# Designing a nanobody against a LuxR family regulator

The target is a regulatory LuxR family protein from Actinomycetes, possibly a single domain of it.

Target sequence: MAYALEESLAPTPPPPANEATAPLTRRERQVADLVARGMTNNEIAAELTISRRTAEGHVEHILTKLGFTSRAQIAAWAARHHEPEARNGSLSAP

Starting nanobody, numbered sequentially along the chain: QVQLQESGGGSVQAGGSLRLSCVASGSTIRNYMVDWYRQAPGKQRELVAGIGTRGKTDYGDFVKGRFTISRDNAKNTVYLQMDSLKPEDTAVYYCAALDLLYAEDDEPYWGHGTQVTVSS

Backbone model:
Amino acid sequence: MAYALEESLAPTPPPPANEATAPLTRRERQVADLVARGMTNNEIAAELTISRRTAEGHVEHILTKLGFTSRAQIAAWAARHHEPEARNGSLSAP
Amino acid sequence: QVQLQESGGGSVQAGGSLRLSCVASGSTIRNYMVDWYRQAPGKQRELVAGIGTRGKTDYGDFVKGRFTISRDNAKNTVYLQMDSLKPEDTAVYYCAALDLLYAEDDEPYWGHGTQVTVSS
């Protein structure tokens, strides 16, 4: 089954494609993208329909995973490693 | 599935100290954010303290330096040291663990609670 198909065929590259850096989960990626847009924990919570405390937890966990100490670092990282999609990704089929 | 059990509550005079423990079983809490909440009769539950996976701590404003949260992943336990207790600290204290690794992270796992009573 060498090349069958991989639904993650282009696992969106970058995505978590590499484990070399402790990649983010899907939820953490969502949160990182919202941080990159300047959203507060309350706004992230409202956007994802989760509690503010949960949003804080994700931000803290992302900082830990990426070795950062500030939200600005998350934002800079997200800009380099993520495709710019804000909502449920592209609606067009790939 | 993590299960949490609080202990260390009890009655103490104002100015006294208590140390609460939240022991987890069924799973390691290494990747959980763990919080202590409290709820007095007729009041809403409020955050007392929280500790992230890397040890970053947060405290409710009313704590004012009197409480310290800590975690010991090797013992699967989170502690709340409560000093300079006041009667208004009387409440049931609950620990809550939020699993940050799964998509179902909108509902923490809750302990059963431990009563803290501070008399003047």

All structures here are modeled, so every effect on binding is a prediction rather than a measurement.

## 1. What do G50Y and D58S do in CDR2?

The mutant ranks worse, and the starting nanobody remains the working design. The mutations add an aromatic ring and remove a negative charge, but neither design docks convincingly, so contacts cannot explain the difference.

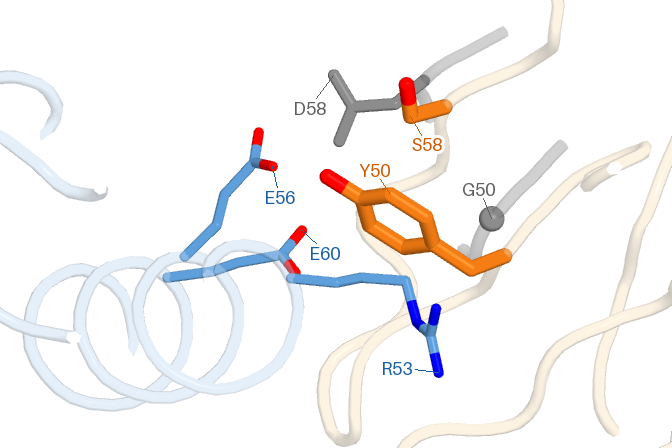
G50Y and D58S near target R53, E56 and E60, with old side chains gray, new ones orange and target residues blue. Throughout, dashed lines are the polar contacts of just the one model drawn; the discussion ignores those that don't recur across predictions.

## 2. How do L101P and D105N fare in CDR3?

Predicted affinity is far higher, and both are kept. A credible pose emerges, with binder P101 resting on target H61 and hydrogen-bonding through its backbone to target T25. Binder N105 makes no lasting contact. Proline may stiffen the loop in a useful shape, though the lost charge could also contribute.

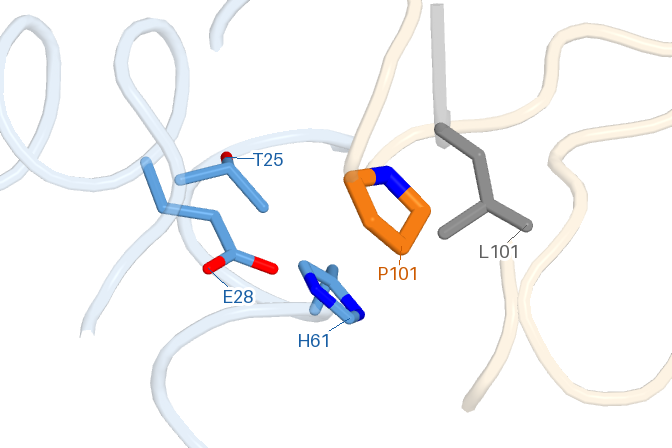
L101P with target T25, E28 and H61.

## 3. What happens with E104Q in CDR3?

It ranks far worse and is dropped. Binder E104 forms a salt bridge with target R26, whereas the glutamine mutant has no reliable pose. The two side chains are similar in size, so the negative charge is probably what matters.

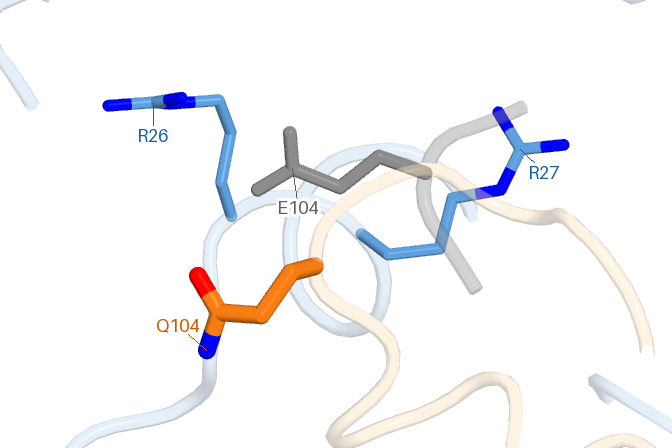
E104Q laid onto the earlier pose, with target R26 and R27.

## 4. What is the effect of P101G?

It is predicted to diminish binding, so proline stays. Glycine loses the bond to target T25 and only grazes target H61. Binder L100 gains a backbone bond to H61, but packing on target R53, T54 and E60 is lost. Proline's ring likely supplies both contact surface and rigidity.

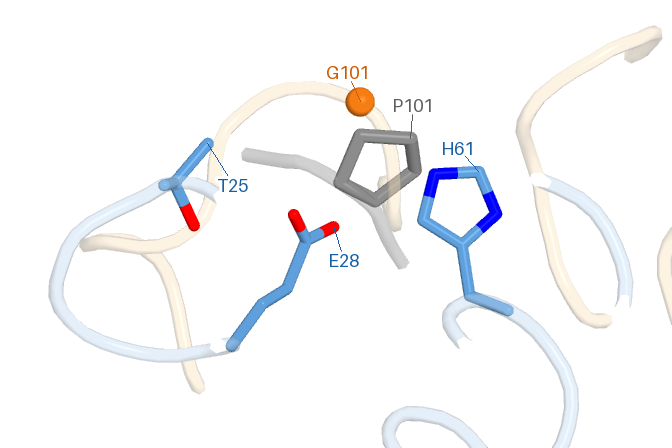
P101G with target T25, E28 and H61.

## 5. How does R54S in CDR2 compare?

This mutant ranks far better and becomes the working design. The arginine merely packs against target E60, while serine also hydrogen-bonds to it through both side chain and backbone. Binder D106 gains bonds to target S51 and T54, although binder D58 loses a salt bridge to target R52. A small hydroxyl side chain seems to let the loop settle against the helix.

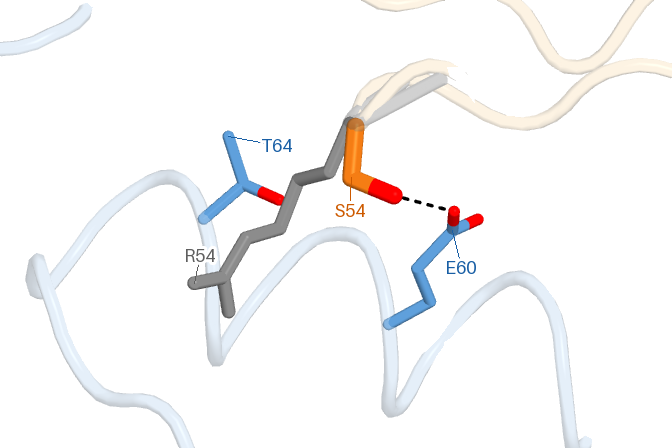
R54S with target E60 and T64, the old binder laid onto the new pose.

## 6. What comes of A103D in CDR3?

Predicted affinity is much lower, and alanine is retained. The backbone of binder A103 hydrogen-bonds to target R27, but with aspartate no dependable pose remains. The larger, charged side chain may not fit where the backbone lies so close to the target.

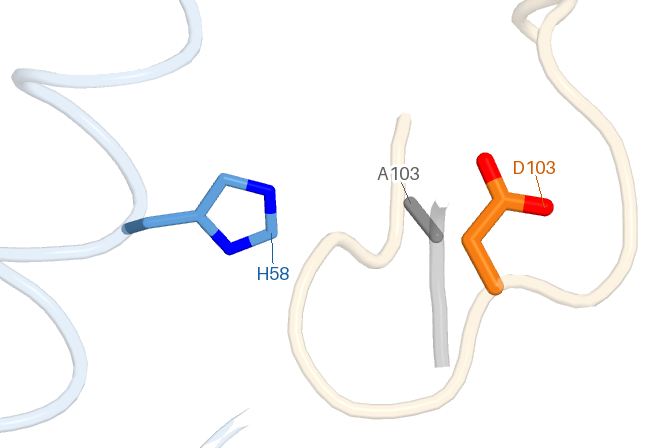
A103D laid onto the earlier pose, with target H58.

## 7. And N105I, further along CDR3?

It ranks worse and is set aside. The asparagine brushes target R27, I50 and T54, and isoleucine still only brushes R27 and I50. Binder D106 gains packing on T54. These small changes do not explain the decline.

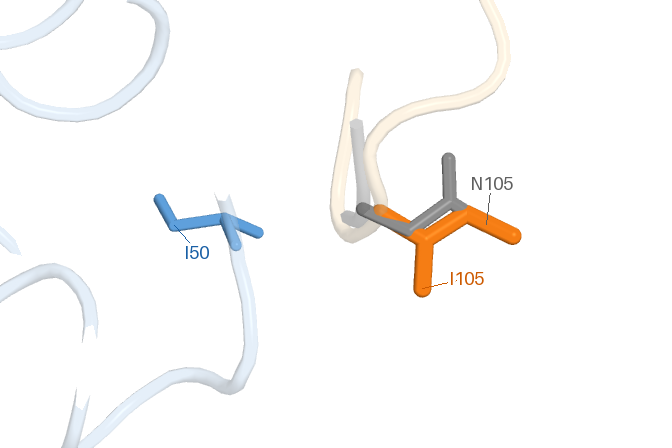
N105I with target I50, the old binder laid onto the new pose.

## 8. What do R30F, G55F and L98D do together?

They are predicted to be strongly deleterious, and none is kept. Beforehand, binder R30 in CDR1 has no stable contact, G55 in CDR2 skims target E60, and L98 in CDR3 packs on target T54. Afterward the pose is uncertain. Crowding at 55 or a charge at 98 could be responsible.

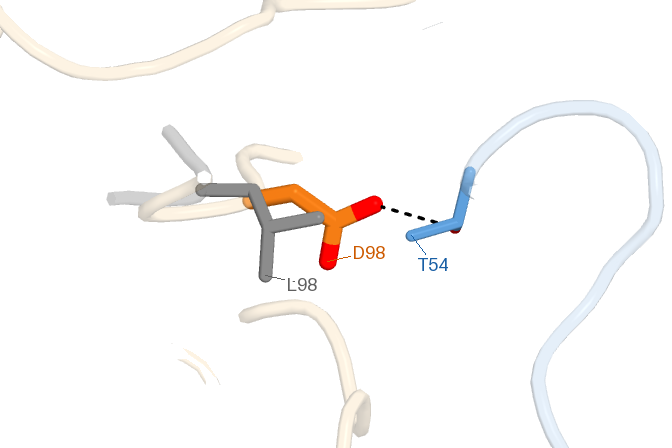
L98D with target T54.

## 9. Where do N31R and Y102L lead?

The pair ranks far worse, leaving the working design unchanged. Binder N31 in CDR1 packs on target H61, and Y102 in CDR3 on target T25. Neither replacement holds a contact, and the nanobody docks differently. Either original residue may help position it.

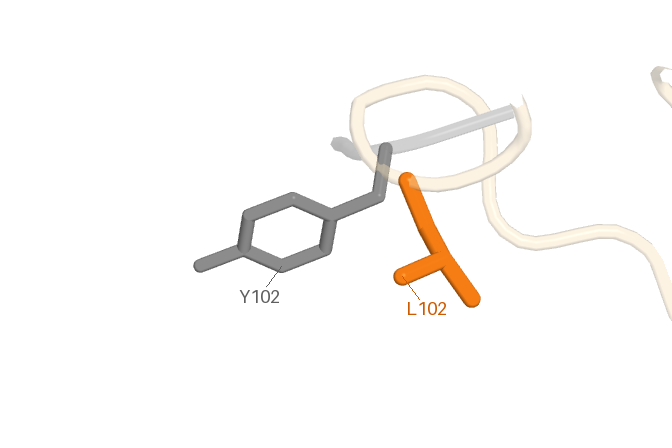
Y102L, the old binder laid onto the new pose, with no target residue near enough to draw.

## 10. What about R30K, P101A and A103G?

Predicted binding falls sharply, so all are discarded. Binder position 30 stays out of contact. A101 loses proline's hold on target T25 and H61, and G103 trades the backbone bond to target R27 for glancing contacts. The pose shifts, and binder S54 loses a bond to target E60. A more flexible CDR3 is a plausible cause.

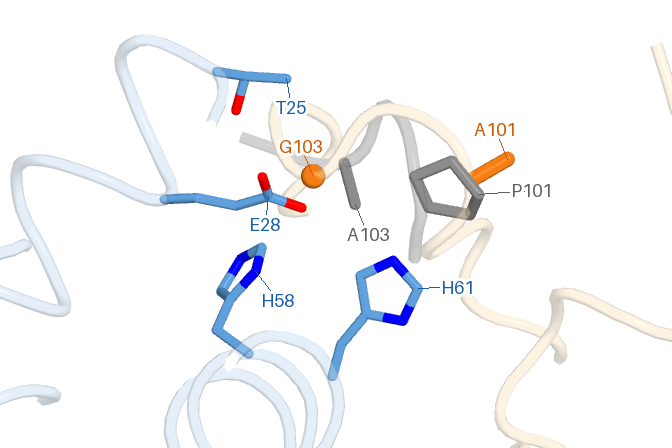
A103G and P101A with target T25, E28, H58 and H61, the old binder laid onto the new pose.

## 11. How do Y32F, D106E and P108R turn out?

They are predicted to boost binding, and all join the working design. Binder position 32 in CDR1 has no steady contact either way. In CDR3, E106 keeps the aspartate's bonds to target S51 and T54 and its packing on target I50, while its other packing moves from S51 to T54. Unlike the proline, binder R108 reaches the target, bonding to T54 despite the like charge of nearby target R53. Binder M33 also packs on T54 again. Fuller contact there may explain the gain, but no single mutation can be credited.

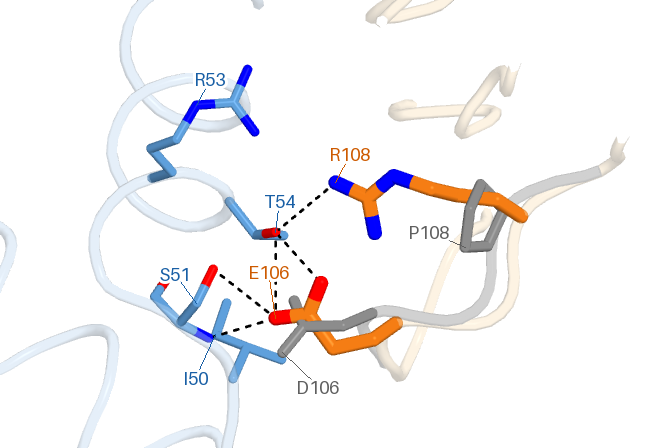
D106E and P108R with target I50, S51, R53 and T54.

## 12. What follows from G50S, L98S and Y102L?

The mutant ranks much worse and is not adopted. Binder S50 packs on and hydrogen-bonds to target R53, which glycine only grazes, but binder D58 loses its salt bridge to that arginine. S98 gives up a faint contact with target T54, and L102 loses the packing on target T25. These losses apparently outweigh the new bond.

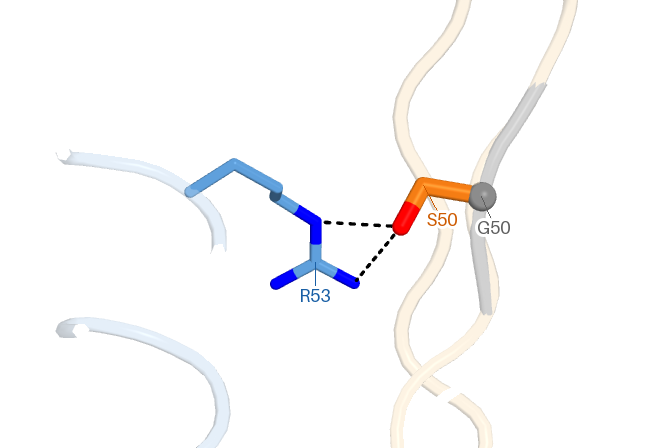
G50S with target R53, the old binder laid onto the new pose.

## 13. What does P101Y do?

Predicted affinity drops steeply, and proline remains. Tyrosine still packs on target H61 but loses proline's bond to target T25 and its packing on target E28. The pose shifts, giving binder E106 a salt bridge to target R27 while loosening binder S54 from target E60. Since glycine also ranks worse, proline's particular shape seems to count for more than bulk.

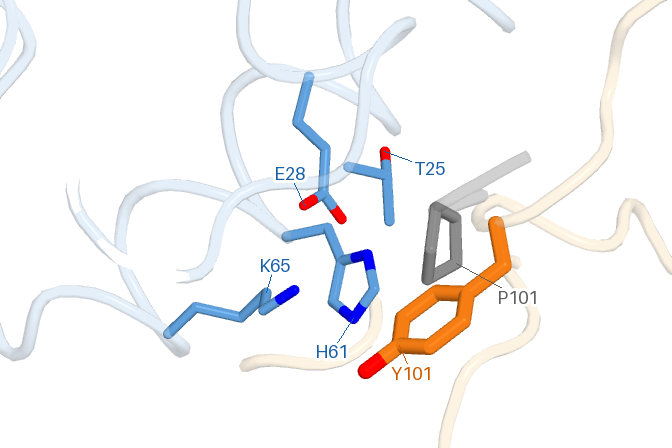
P101Y with target T25, E28, H61 and K65.

## 14. How does G50I fare with Y102V?

The combination is predicted to be highly deleterious and is dropped. Binder G50 lies lightly against target R53 and binder Y102 packs on target T25, but the mutant finds no convincing pose. Isoleucine may crowd the arginine, or valine may be too small to replace the ring.

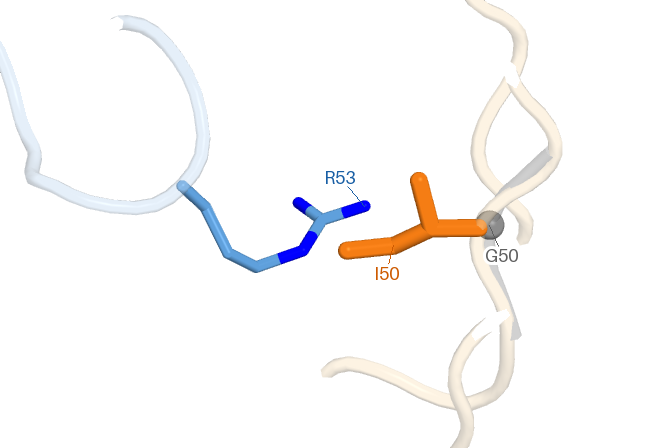
G50I laid onto the earlier pose, with target R53.

## 15. What results from N31D, S54G and P101Y?

This mutant ranks far worse, so the working design stands. In a shifted pose, binder D31 only grazes target H61, G54 loses serine's bonds to target E60, and Y101 just skims target T25 and H61. Binder K56 also loses its backbone bond to E60. P101Y is costly alone, so the share of the other mutations is unclear.

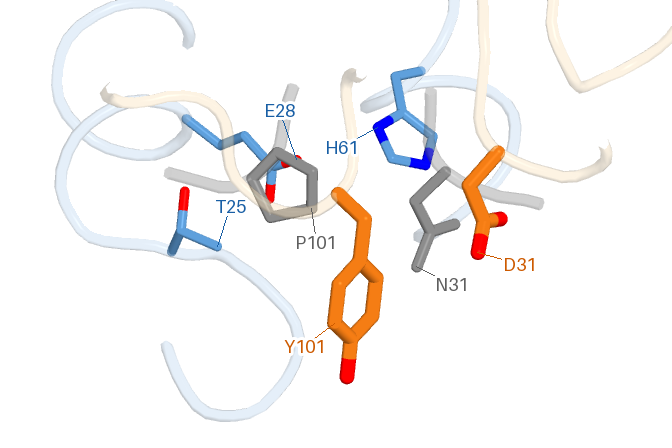
P101Y and N31D with target T25, E28 and H61.

## 16. What do T53I and D58E do in CDR2?

They are predicted to diminish binding greatly, and neither is kept. Binder I53 packs on target E60, H61 and T64, but threonine's backbone bond to E60 disappears, as do those from binder S54 and K56. Binder E58 keeps the salt bridge to target R53 and adds one to target R52, yet approaches the negative target E56. Extra packing and charge pairing seem a poor trade for the bonds around E60.

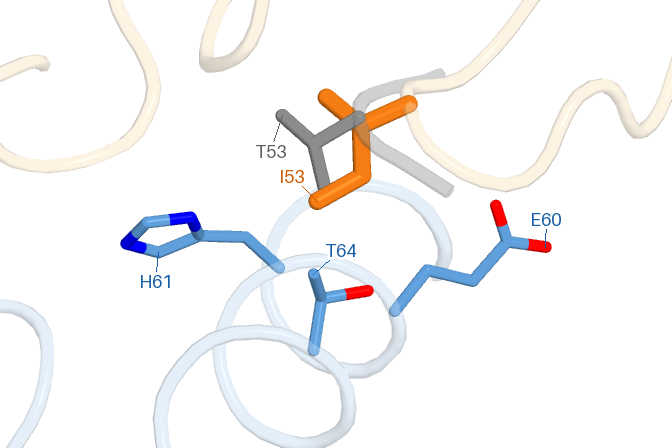
T53I with target E60, H61 and T64.

## Which design comes out on top?

Mutant 11 is the best overall, carrying Y32F, R54S, L101P, D105N, D106E and P108R. It ranks far better than the start, and its interface is predicted with confidence.

Final sequence: QVQLQESGGGSVQAGGSLRLSCVASGSTIRNFMVDWYRQAPGKQRELVAGIGTSGKTDYGDFVKGRFTISRDNAKNTVYLQMDSLKPEDTAVYYCAALDLPYAENEERYWGHGTQVTVSS

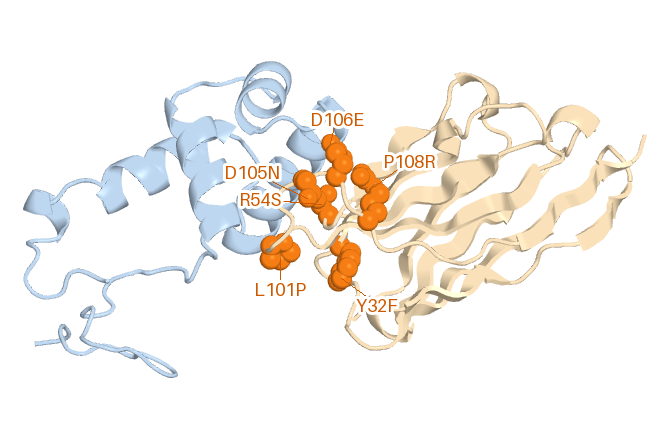
The final complex, with the target pale blue, the binder pale orange and side chains that differ from the start as orange spheres.

## What does this target want from a binder?

In CDR3, the predictions favor proline at 101 against target T25, E28 and H61, a small alanine at 103 with its backbone bonded to target R27, and a negative charge at 104 for target R26. Binder L100 packs on target G57, H58 and H61, while E106 and R108 supply polar contacts around target S51 and T54. Tyrosine appears preferred at 102, though it is only ever replaced alongside other mutations.

In CDR2, they favor a small hydroxyl side chain at 54, with the backbones of binder T53, S54 and K56 gathered around target E60. Binder K56 also pairs with target E56. Target R53 is met by the acidic binder residues D35 and D58 and by nonpolar M33 and L47.

The predictions argue against replacing the proline, putting aspartate at 103 or isoleucine at 105, and neutralizing 104. They also disfavor gaining contacts at the expense of the hydrogen bonds to target E60.